# Editing a nanobody against a Sulfolobaceae toxin

The target is a toxin from Sulfolobaceae: MILDSSAIASFFFRDNFTDKVIKIIEGSDEDFLTLDLAFAEVSNVAWKRIVIFNDDYNITLEQLKNALDFIEKLCKIVYVKDITMEAINLAVQEKLPFYDSAFLYLAIKEGTKLLTTDLKLFNKLNDKLKNYVIVPE

The starting nanobody, numbered sequentially: QVQLQESGGGLVQAGGSLRLSCAASGNSISNDIVGWYRQAPGKEREFVAAIFWDGRTYYADSVKGRFTISRDNAKNTVYLQMNSLKPEDTAVYYCASNAPRYWGQGTQVTVSS

A model of the two together, with the target as the first chain:
Amino acid sequence: MILDSSAIASFFFRDNFTDKVIKIIEGSDEDFLTLDLAFAEVSNVAWKRIVIFNDDYNITLEQLKNALDFIEKLCKIVYVKDITMEAINLAVQEKLPFYDSAFLYLAIKEGTKLLTTDLKLFNKLNDKLKNYVIVPE
Amino acid sequence: QVQLQESGGGLVQAGGSLRLSCAASGNSISNDIVGWYRQAPGKEREFVAAIFWDGRTYYADSVKGRFTISRDNAKNTVYLQMNSLKPEDTAVYYCASNAPRYWGQGTQVTVSS
Repeated sequence: MILDSSAIASFFFRDNFTDKVIKIIEGSDEDFLTLDLAFAEVSNVAWKRIVIFNDDYNITLEQLKNALDFIEKLCKIVYVKDITMEAINLAVQEKLPFYDSAFLYLAIKEGTKLLTTDLKLFNKLNDKLKNYVIVPE
Repeated sequence: QVQLQESGGGLVQAGGSLRLSCAASGNSISNDIVGWYRQAPGKEREFVAAIFWDGRTYYADSVKGRFTISRDNAKNTVYLQMNSLKPEDTAVYYCASNAPRYWGQGTQVTVSS
């Protein structure tokens, strides 16, 4: 199972998807994979929560520490540099942001599904690509 | 429902060629992403190549320039042409449609020195 940054962030920082994301992650027997990009993206979520939404500094940094530990210790990390050319080709052809296409290409390459909370991304996908994506319901 | 059957595997000397076929039944795969994966003994399954519904192709770095994936929608079949084979290409080769949903049973490829 590929975890995108939105799913990891939902698990650790709490949002409307958190309870469903927890059920999917904790109920899975699959190995978890993600991109090294996830370290930067979950850190940006913590920044946004503190600076934009005025969330508590100490609580948010503890959640970030837990998210970073999860990525490092419980996920197989794939490096964006190893899939850049395939990901950019997918992004251009499907008219998707590069970051989303990198996670989506990783799901195709690994023969598995991408877990995301990004409903806007999911709704934009070609119906054939939706077969590679799980959204919390 | 889609059922996939691989064929064309066998024993070949290094530098040789093989053509694998992935024949689909039950439903058309012309609108699907179809991929080839391989698994050597004691190793994890790895990606080889994929072909999209519009003919776009993606390859693992280890096979670029040697392998070609193609499709014949009239025969509901996807092919893997494997050239310049190396002992490292020895594996069971699987085709998949809408992975992880539909997988074939695999075909053995053995490349001797």

Every structure and effect on binding described here is a computational prediction, not a measurement.

## Trial 1: F52E

Q: How does F52E, in the binder's CDR2, compare with the starting design?

A: It ranks far worse. F52 packs against the target's helical L90, whereas the variant has no reliable pose. A charged carboxylate probably suits this hydrophobic spot poorly.

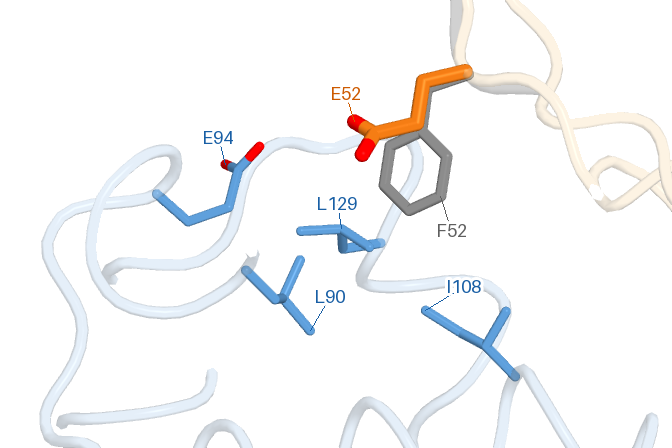
F52E overlaid on the earlier pose near L90 and I108, with the old side chain gray, the new one orange and target residues blue. Only one of the repeated predictions is pictured each time, with dashes for its possible hydrogen bonds; some don't hold up in repeat predictions, and the text doesn't count them.

## Trial 2: W53S

Q: What does W53S do in CDR2?

A: It is predicted to be highly damaging. W53 rests on the target's N126, K128 and L129; with serine, the docking is uncertain. Serine likely cannot cover the same surface.

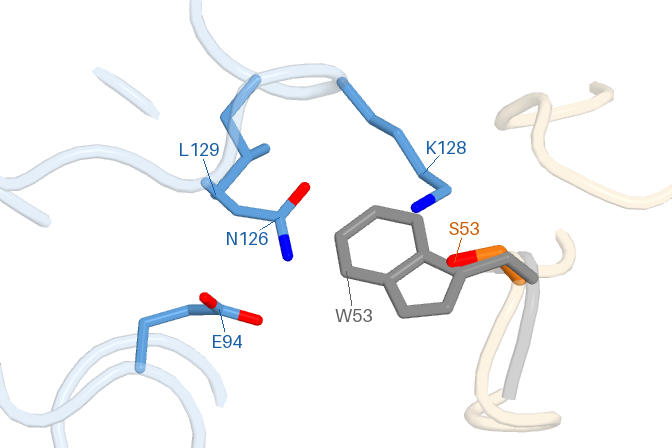
W53S overlaid on the earlier pose, with target N126, K128 and L129.

## Trial 3: I33M

Q: How does I33M fare in CDR1?

A: It scores far below the parent sequence. I33 nestles against the target's I108 and Y132, while methionine yields no convincing complex. Both are hydrophobic, so shape may be what matters.

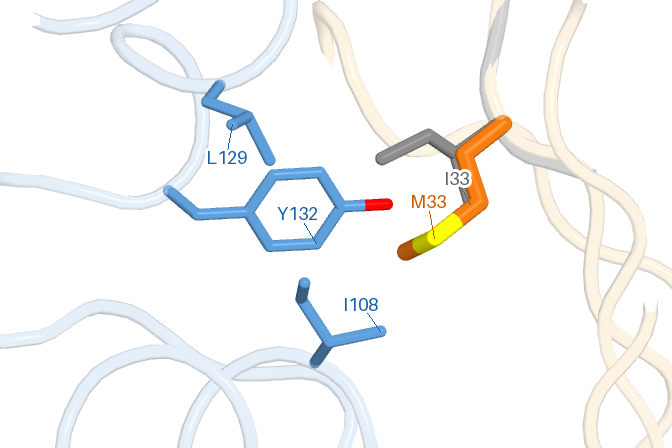
I33M overlaid on the earlier pose, with target I108, L129 and Y132.

## Trial 4: D32E, P100W and R101K

Q: What happens when D32E in CDR1 joins P100W and R101K in CDR3?

A: The combination ranks better and becomes the parent sequence. P100 lies against the target's G111, T112 and K113. W100 gives up K113, keeps the others, reaches I108 and Y132, and hydrogen-bonds to the T112 backbone.

E32 grazes the target's Y132, where D32 had no stable contact, and neither residue at binder position 101 engages steadily. The binder's F52 also gains target I108. The broad tryptophan ring is a plausible contributor, but this trial cannot separate the edits.

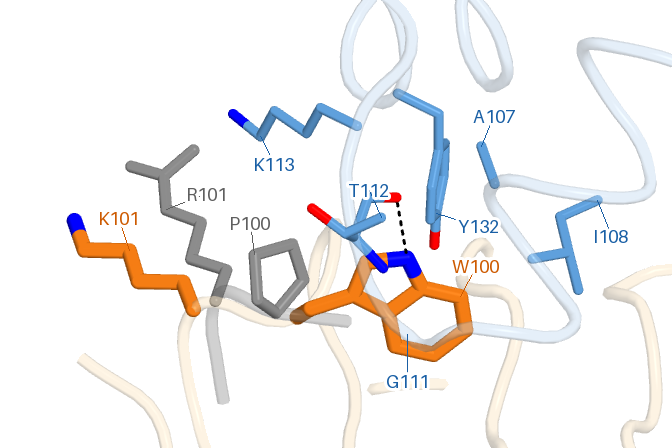
P100W and R101K, with target I108, G111, T112, K113 and Y132.

## Trial 5: I33L

Q: What is the effect of I33L in CDR1?

A: It is expected to reduce affinity sharply. In the parent sequence, I33 packs on the target's I108 and Y132 and makes a backbone hydrogen bond to Y132. Leucine, although the same size, leaves the pose unresolved, suggesting that the position of the branch matters.

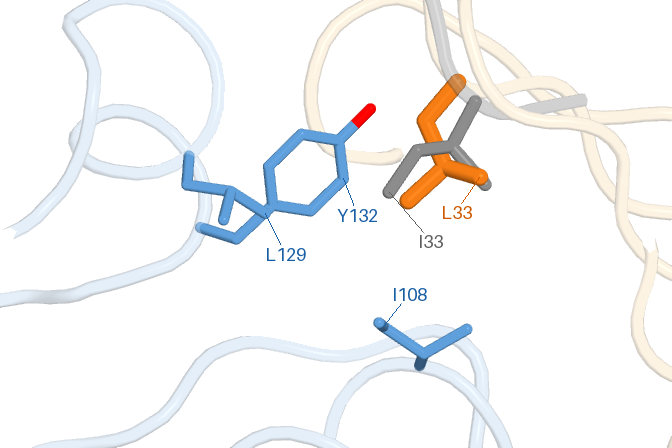
I33L, with target I108, L129 and Y132.

## Trial 6: I33Y

Q: How does I33Y compare at the same position?

A: It is predicted to bind much worse. No dependable arrangement replaces I33's fit against the target's I108 and Y132. Like methionine and leucine, tyrosine lacks isoleucine's compact, beta-branched shape, which may explain all these results.

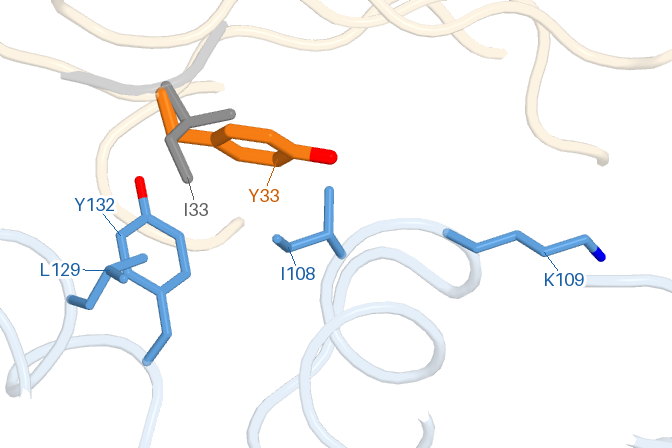
I33Y overlaid on the earlier pose, with target I108, L129 and Y132.

## Trial 7: W100L

Q: What follows from W100L in CDR3?

A: The variant ranks far worse. W100 spans the target's I108, Y132 and G111–T112 loop, but the leucine variant cannot be placed reliably. Leucine offers neither the broad ring nor its hydrogen-bond donor, so hydrophobicity alone seems insufficient.

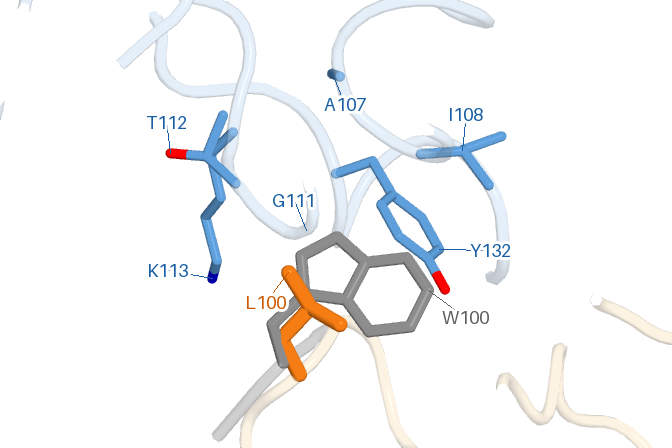
W100L, with target I108, G111, T112 and Y132.

## Trial 8: Y58I

Q: Where does Y58I, in CDR2, leave the design?

A: Far below the parent sequence. Y58 packs against the target's E86, N89 and Y105, and hydrogen-bonds to N89 and the L90 backbone. Isoleucine gives no trustworthy pose, perhaps because this partly polar patch needs both ring and hydroxyl.

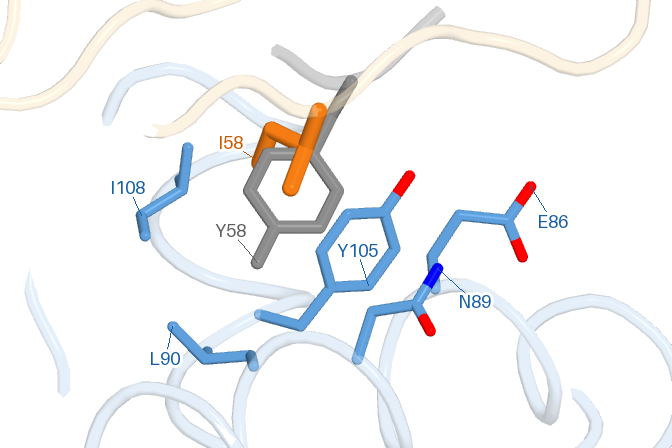
Y58I, with target E86, N89, L90 and Y105.

## Trial 9: I33W, W53Q and W100Y

Q: How do I33W, W53Q and W100Y, one in each CDR, perform together?

A: They are predicted to be severely damaging. The parent sequence sets I33 on target I108 and Y132, W53 on K128 and L129, and W100 on the G111–T112 loop and nearby residues. The variant has no settled pose. Each edit reshapes a packing side chain, so none can be singled out.

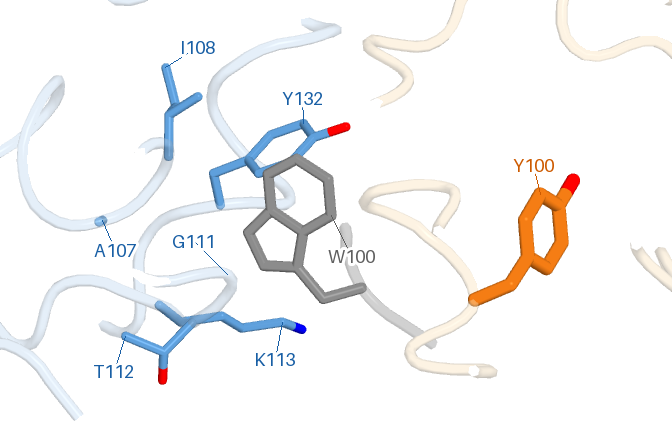
W100Y overlaid on the earlier pose, with target I108, G111, T112 and Y132.

## Trial 10: A99Q

Q: What does A99Q do in CDR3?

A: It ranks much worse. A99 sits against the target's N131 and Y132, with a backbone hydrogen bond to Y132. Glutamine leaves the docking in doubt, possibly because a longer side chain obstructs that close approach.

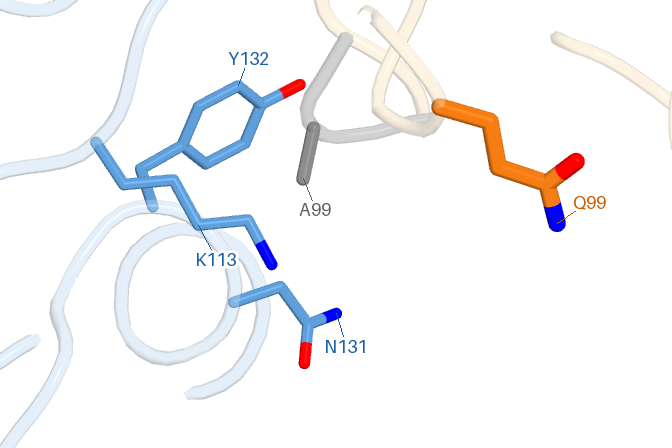
A99Q overlaid on the earlier pose, with target K113, N131 and Y132.

## Trial 11: W53D

Q: How does W53D fare in CDR2?

A: It is expected to reduce affinity greatly. W53's packing on the target's K128 and L129 gives way to an uncertain pose. Aspartate could in principle pair with lysine but, like serine, probably lacks the nonpolar surface needed here.

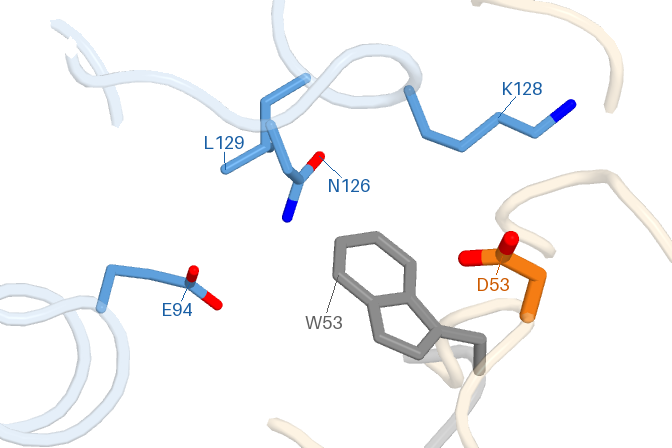
W53D, with target N126, K128 and L129.

## Trial 12: A99G

Q: What is the effect of A99G in CDR3?

A: It is predicted to be strongly advantageous and is carried forward. Where A99 packed on the target's N131 and Y132, G99 only brushes them and K113. Elsewhere, binder E32 gains a hydrogen bond to target Y132, and binder W103 settles on target G111. Removing the methyl group may let neighboring residues seat better, consistent with the glutamine result.

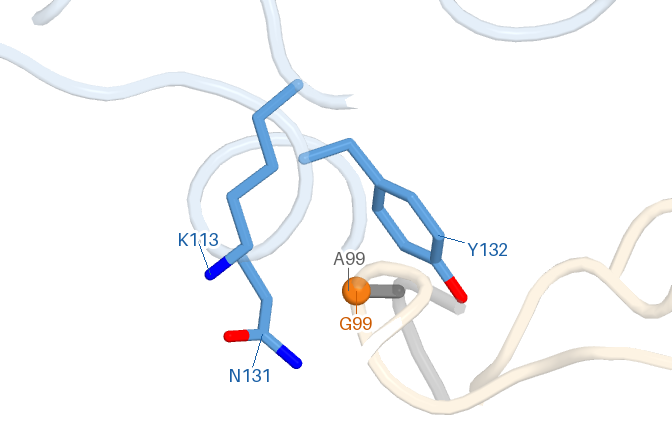
A99G, with target K113, N131 and Y132.

## Trial 13: R56P

Q: How does R56P, in CDR2, compare with the parent sequence?

A: It scores above it and takes its place. P56 keeps R56's packing on the target's Q93 but loses the salt bridge to E94. Binder F52 now also touches Q93, and binder Y58 trades its hydrogen bond to target N89 for one to Q93. Proline may steady the loop in a shape that fits this helix, outweighing the lost charge pair.

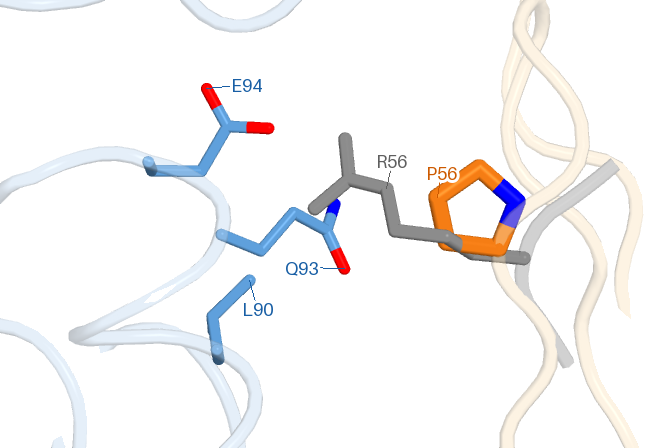
R56P, with target L90, Q93 and E94.

## Trial 14: W100T

Q: What happens with W100T in CDR3?

A: It is predicted to bind far worse. T100 still touches the target's G111 and T112, but loses I108, Y132 and the hydrogen bond to the T112 backbone.

Other contacts shift too. Binder I33 and F52 gain target L129, and binder R45 bonds to the target's G111 backbone. However, binder N31, E32 and I33 let go of target K128, Y132 and I108, respectively. As with leucine, a smaller side chain seems unable to hold this region together.

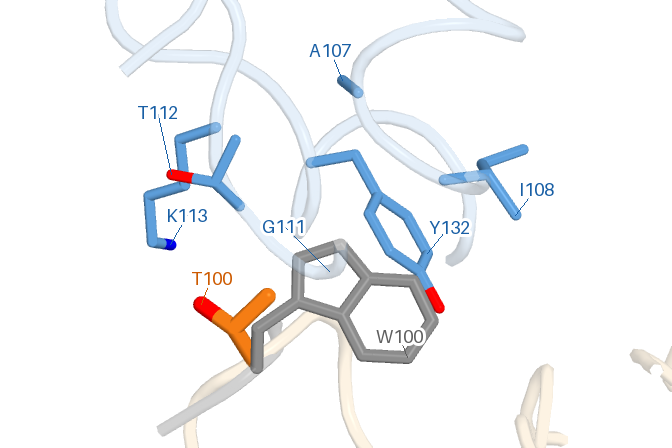
W100T, with target I108, G111, T112 and Y132.

## Trial 15: N31T, P56Y and G99M

Q: What do N31T, P56Y and G99M, spread across the CDRs, do together?

A: They rank far worse, so the parent sequence stands. It has N31 on target K128, P56 on Q93, and G99's backbone hydrogen-bonded to Y132; the variant has no credible pose. Crowding at position 99 would fit earlier trials, but no edit is isolated here.

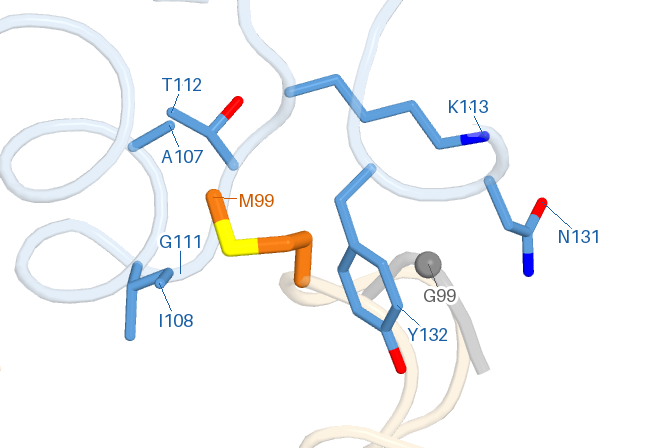
G99M overlaid on the earlier pose, with target K113, N131 and Y132.

## The overall best design

The best design comes from trial 13 and carries D32E, R56P, G99 in place of alanine, P100W and R101K. It ranks far better than the start, with a confidently predicted interface.

Its sequence is: QVQLQESGGGLVQAGGSLRLSCAASGNSISNEIVGWYRQAPGKEREFVAAIFWDGPTYYADSVKGRFTISRDNAKNTVYLQMNSLKPEDTAVYYCASNGWKYWGQGTQVTVSS

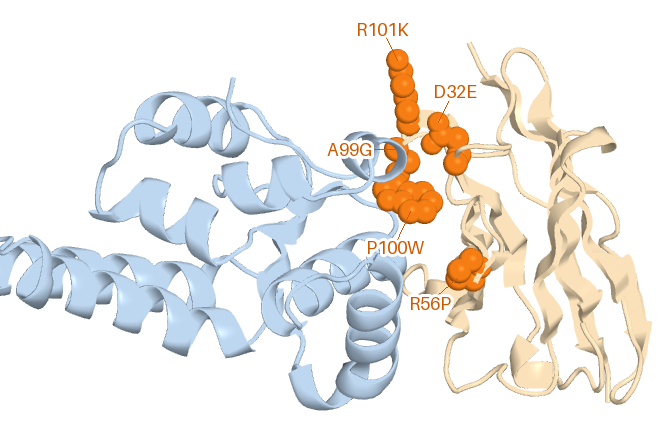
The final complex, with the target pale blue, the binder pale orange and side chains that differ from the start as orange spheres.

## What this target wants

The predictions favor closely fitted nonpolar side chains around the target's I108 and Y132: isoleucine at binder position 33 and tryptophan at 100, which also hydrogen-bonds to the target's loop backbone. Beside them, glycine is preferred at 99.

In CDR2, they favor F52 against target L90, Q93 and I108, W53 across target N126, K128 and L129, and Y58 for packing and hydrogen bonding along the target's E86–Q93 stretch. Proline outranks arginine at 56. Framework salt bridges, from binder E44 to target K76 and binder K64 to target E86, persist but are untested.

The predictions argue against reshaping I33, shrinking W100, adding bulk at 99, placing acidic or small polar residues at 52 and 53, and swapping Y58 for isoleucine.